The target was a bacterial TraR/DksA family transcriptional regulator.

Target sequence: MRDDLNLEDYRRLLEERLAAIRLTREEQRRGGDPVELDQTRVGRLSRMDAMQQQAMAQASSRRMEQEVQRLHAALSRLQTGNYGTCVKCEEEIPSGRLQIDPATLVCIDCARAAERK

Starting antibody Fv, with VH and VL each numbered sequentially: VH: EVQLQESGPSLVKPSQTLSLTCSVTGDSITREFWSWIRKFPGNKLEYMGYISLKGKTFYHPSLKSRISITRDTSKNQYYLQLNSVTTEDTATYYCASLFYGVWGAGTTVTVSS VL: DIVLTQSPATLSVTPGDSVSLSCRASQSVSILLHWYQQKSHESPRLLIKYINIRVSGIPSRFSGSGSGTDFTLSINSVETEDFGMYFCQQDNLLPYTFGGGTKLEIK

All structures and binding outcomes described here were computed, and none was measured.

In the first design, VL Y50H, predicted binding suffered severely. In the template, the best design so far, VL Tyr50 in CDR-L2 lay against target Leu18 and Arg22, hydrogen-bonded to Arg22 and reached His72 through its backbone. Histidine yielded no reliable model of the complex, perhaps because its smaller, more polar ring covered that surface poorly.

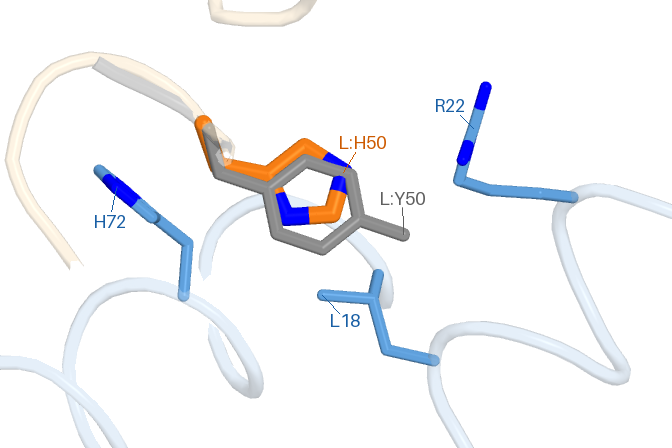
VL Y50H overlaid on the earlier pose, with the old side chain gray, the new one orange and target Leu18, Arg22 and His72 blue. Here and below, any dashes link polar atoms that lie close in one sampled model; a bond that most other predictions lack is treated as absent in the text.

With VL N52F, the modelled hold on the target was much weaker. Asn52, also in CDR-L2, had formed a hydrogen bond to target His72 and a backbone bond to Gln79. The variant could not be placed with confidence, plausibly because phenylalanine added bulk and had no side-chain group for hydrogen bonding.

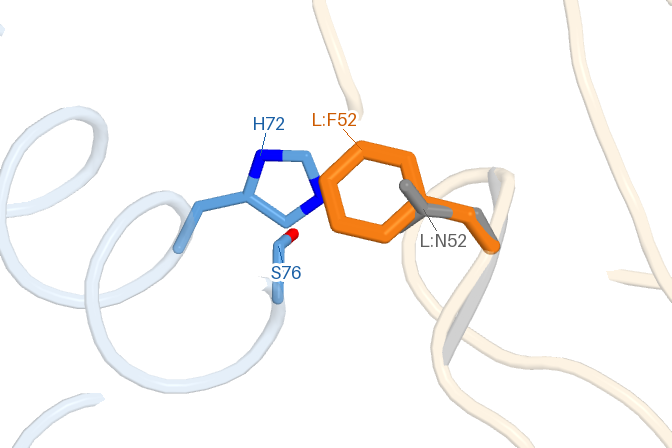
VL N52F overlaid on the earlier pose beside target His72 and Ser76.

The adjacent swap, VL I53Y, was strongly unfavorable for predicted binding. Ile53 had rested on a target helix at His72, Leu75 and Ser76. No dependable pose emerged with tyrosine, whose long, flat side chain may have fitted badly where a compact one had sat.

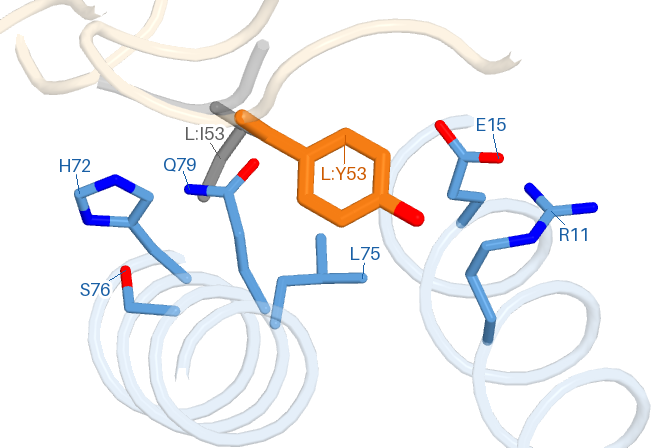
VL I53Y with target residues including His72, Leu75 and Ser76.

VL Y50Q greatly reduced the expected affinity. Glutamine could still form hydrogen bonds, but it lacked the ring that had covered target Leu18 and Arg22, and its complex remained uncertain. As with histidine, polarity alone seemed insufficient to replace tyrosine.

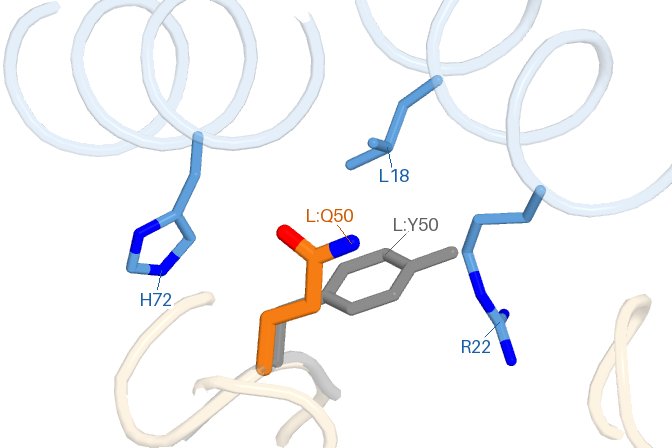
VL Y50Q overlaid on the earlier pose near target Leu18, Arg22 and His72.

For VH F33Y, the computed result was a heavy loss. Phe33 in CDR-H1 had nestled against target Leu23, Glu26 and Glu27. Tyrosine added only a hydroxyl, yet gave no trustworthy pose. That group may have been crowded or poorly solvated, although the contacts did not establish the cause.

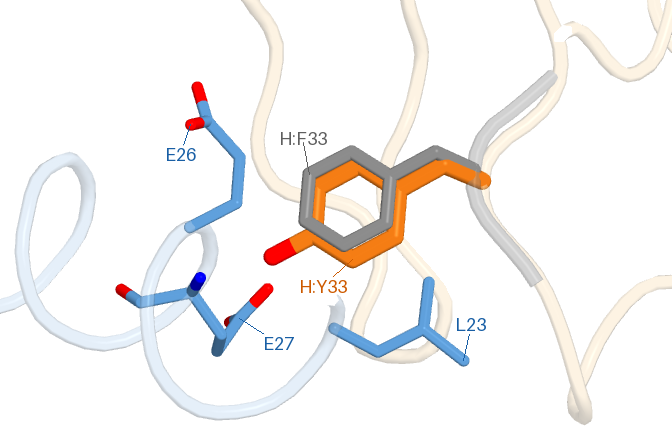
VH F33Y overlaid on the earlier pose near target Leu23, Glu26 and Glu27.

On introducing VH L53D, predicted binding fell sharply. Leu53 in CDR-H2 had made a hydrophobic contact with target Leu23, and aspartate left the complex poorly defined. A short, charged side chain was probably ill suited to a leucine partner, especially near the acidic target Glu27.

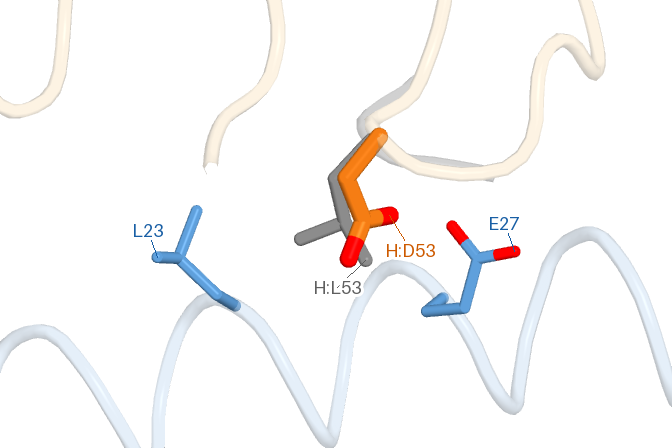
VH L53D overlaid on the earlier pose near target Leu23 and Glu27.

In the VH L53V design, the modelled grip was far weaker. Valine preserved the nonpolar character but likewise gave no reliable pose. Since it is shorter than leucine and branches closer to the backbone, the contact with target Leu23 appeared to require reach as well as hydrophobicity.

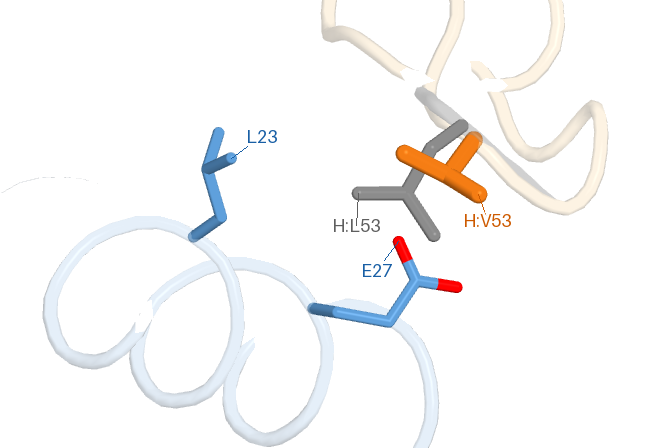
VH L53V overlaid on the earlier pose near target Leu23 and Glu27.

The effect of VL N52D on predicted binding was roughly neutral. Aspartate retained both the hydrogen bond to target His72 and the backbone bond to Gln79. Set against phenylalanine, this suggested that the position needed a small polar residue, charged or not. The template kept asparagine.

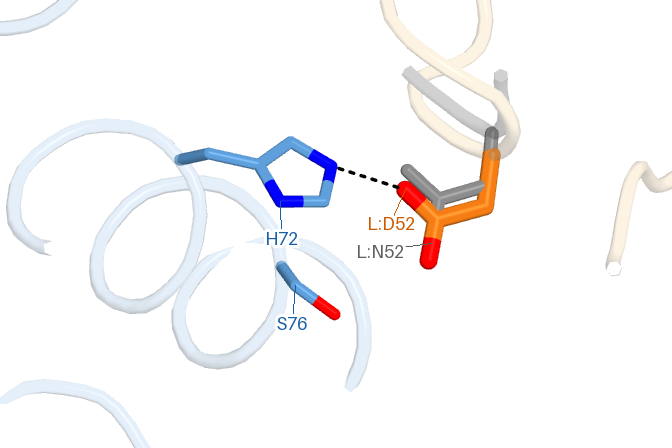
VL N52D beside target His72 and Ser76.

VL L32F enhanced the expected affinity. Leu32 in CDR-L1 had touched target Arg22, whereas phenylalanine also reached Arg25 and Val68, its broad ring presumably bridging the two helices. Nearby, VL Ile31 gained contact with target Leu18, VL Asp91 packed against Arg22 and VL Asn92 hydrogen-bonded to Arg25. Some contacts were given up, including the bond from VL Tyr50 to target Arg22. This design became the template.

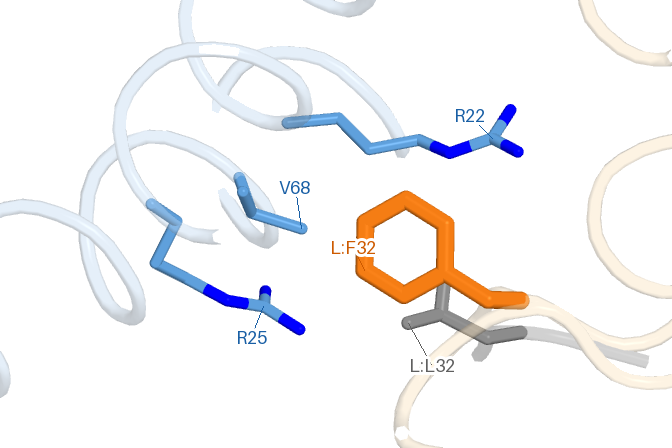
VL L32F with target Arg22, Arg25 and Val68.

For VH Y50G, the calculation showed little difference in binding. In the new template, this CDR-H2 tyrosine hydrogen-bonded to target Glu26, while glycine made no lasting contact. VH Phe33 also lost target Leu23, and VL Ser30 its bond to Gln69. The tyrosine thus seemed to contribute little on balance, though the swap was not adopted.

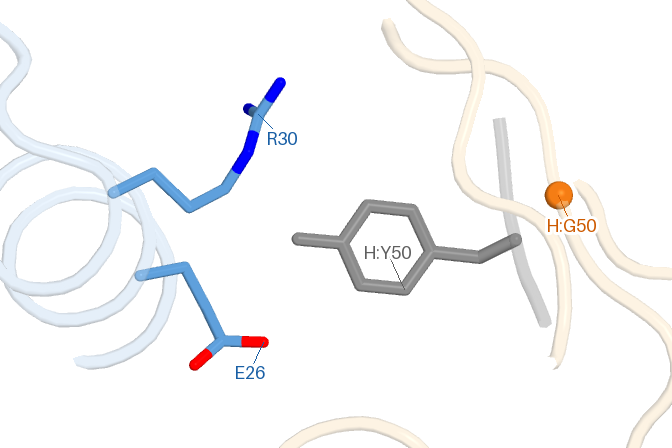
VH Y50G near target Glu26 and Arg30.

With VL D91V, predicted binding deteriorated greatly. Asp91 in CDR-L3 had lain against target Arg22 and formed a salt bridge with it. Valine had no stable partner, and the Fv adopted a different pose. The charge pair had probably helped to fix the binder's orientation.

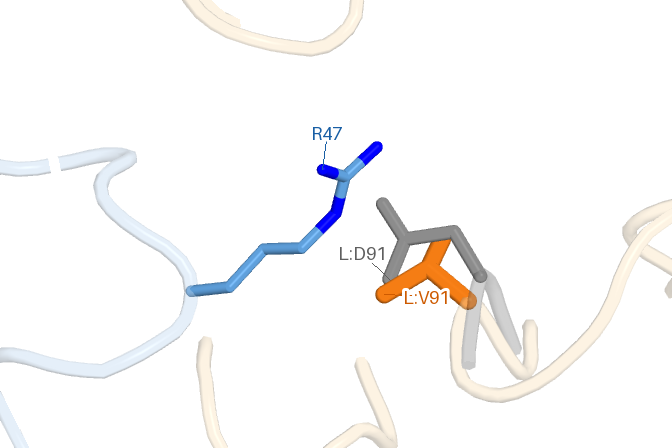
VL D91V near target Arg47, with the old binder overlaid on the new pose.

In the VL Y50V design, the computed hold was much weaker. Valine touched target His72 but lost tyrosine's contact with Leu18 and its backbone bond to His72. The binder shifted, pulling VL Ile31 from both residues, and a new salt bridge between VH Glu32 and target Arg22 did not compensate. All three replacements pointed to a need for a large aromatic ring here.

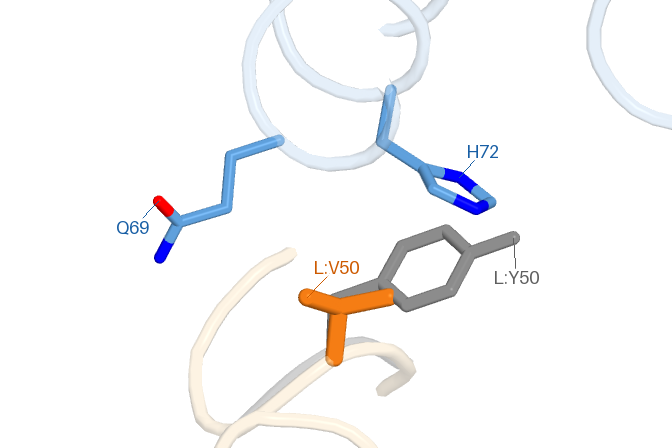
VL Y50V near target Gln69 and His72, with the old binder overlaid on the new pose.

VH Y50D was favorable for predicted binding. It exchanged tyrosine's hydrogen bond to target Glu26 for a salt bridge with Arg30. VH Phe33 gained contacts with target Glu26 and Arg30, and VH Lys54 a backbone bond to Glu27, while VH Thr57 lost its backbone bond to Arg30. Because glycine had been neutral, the benefit probably came from the added charge rather than from removing the ring. The swap joined VL L32F in the template.

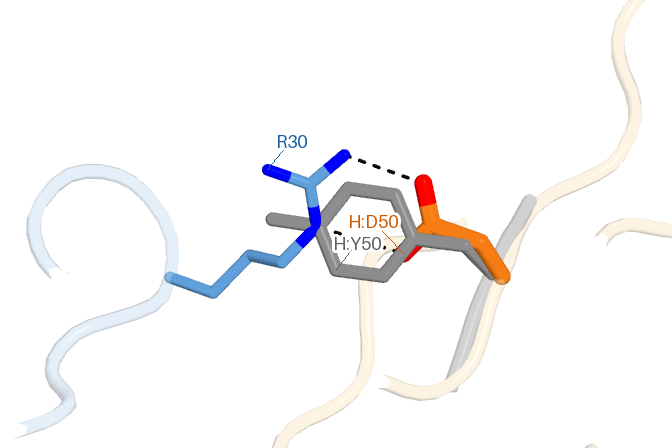
VH Y50D beside target Arg30, with the old binder overlaid on the new pose.

VL I51L left the expected affinity essentially unchanged. Both isoleucine and leucine only grazed target His72 from CDR-L2, so their difference in branching probably mattered little. Isoleucine was retained.

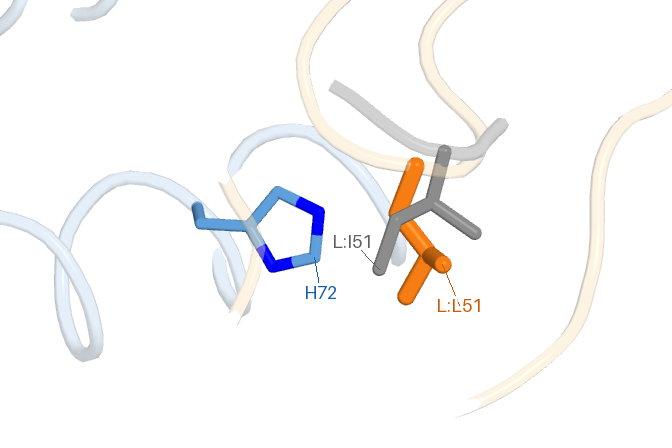
VL I51L near target His72.

The reversion VL F32L made little difference to computed binding. Leucine kept target Arg22 but gave up Arg25 and Val68. VL Ile31 lost target Leu18 and VL Asp91 its backbone bond to Arg25, while VL Ile53 gained His72. These contacts did not explain the neutral result, and the earlier advantage of phenylalanine may have mattered less once VH Asp50 was present. Phenylalanine stayed in the template.

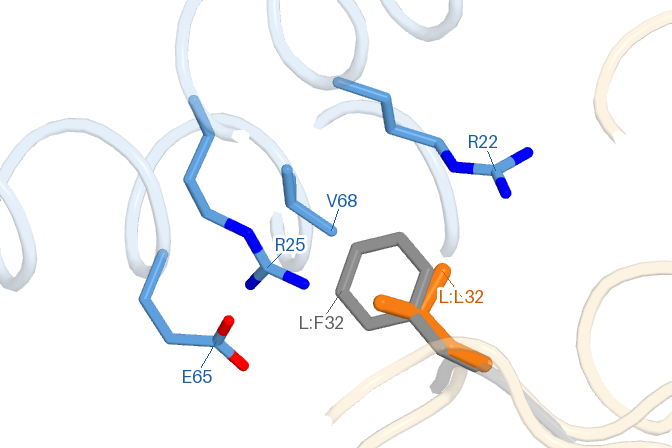
VL F32L with target Arg22, Arg25, Glu65 and Val68.

With VH R31I, predicted binding was about the same. Arg31 in CDR-H1 had lain against target Arg41 despite their like charges, whereas isoleucine merely brushed Arg41 and Leu23. Relief of repulsion may have been offset by lost packing, and the swap was not carried forward.

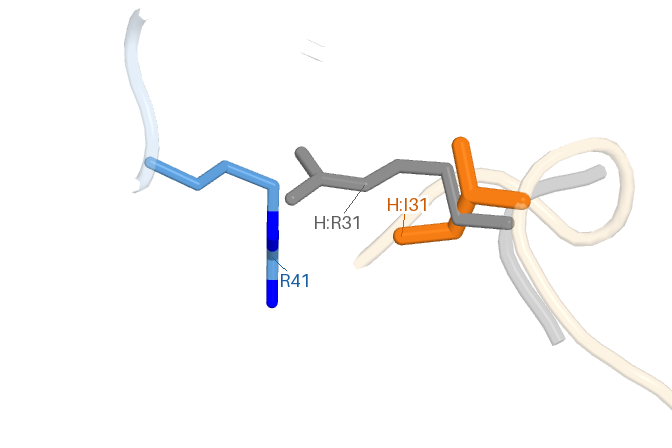
VH R31I near target Arg41.

In the VH L53F design, the modelled hold scarcely changed. Leucine now touched target Leu23 and Val35. Phenylalanine kept both and added Glu27, although VH Lys54 lost its backbone bond to that glutamate. Unlike valine and aspartate in the starting design, it apparently offered sufficient nonpolar reach, but leucine was retained.

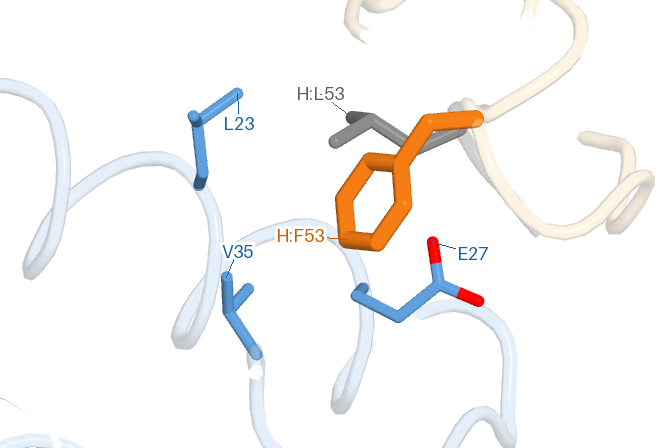
VH L53F with target Leu23, Glu27 and Val35.

The best design overall carried VL L32F and VH Y50D. It had a confidently modelled interface and was predicted to bind far better than the starting Fv.

Final sequence: VH: EVQLQESGPSLVKPSQTLSLTCSVTGDSITREFWSWIRKFPGNKLEYMGDISLKGKTFYHPSLKSRISITRDTSKNQYYLQLNSVTTEDTATYYCASLFYGVWGAGTTVTVSS VL: DIVLTQSPATLSVTPGDSVSLSCRASQSVSIFLHWYQQKSHESPRLLIKYINIRVSGIPSRFSGSGSGTDFTLSINSVETEDFGMYFCQQDNLLPYTFGGGTKLEIK

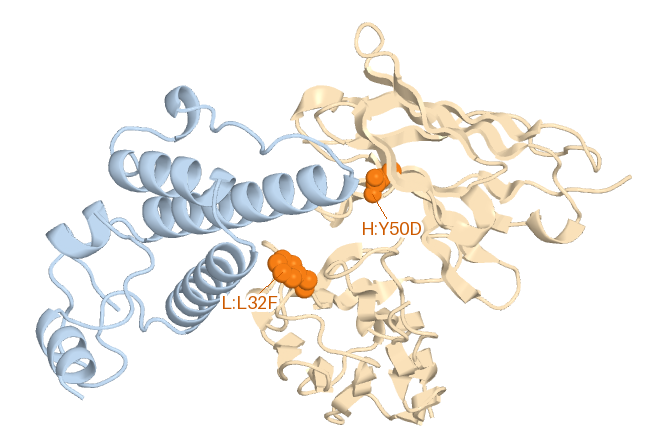
The whole final complex, with the target pale blue, the binder pale orange and the side chains that differ from the start as orange spheres.

The predictions favored a binder that met the target's arginines with acidic residues and its nonpolar patches with closely fitting side chains. Aspartate was preferred at VL 91, opposite target Arg22, and at VH 50, opposite Arg30. Packing was best served by tyrosine at VL 50 against target Leu18 and Arg22, phenylalanine at VH 33 against Leu23, Glu26 and Glu27, and isoleucine at VL 53 against Leu75 and Ser76. VH 53 accepted leucine or phenylalanine beside target Leu23, and VL 52 asparagine or aspartate beside His72. Phenylalanine at VL 32 helped in one setting but was dispensable in another, while VL 51 and VH 31 tolerated the swaps tried.

The models argued against removing the charge at VL 91, shrinking VL Tyr50, placing short or charged residues at VH 53, putting aromatic bulk at VL 52 or 53, and adding even a hydroxyl to VH Phe33.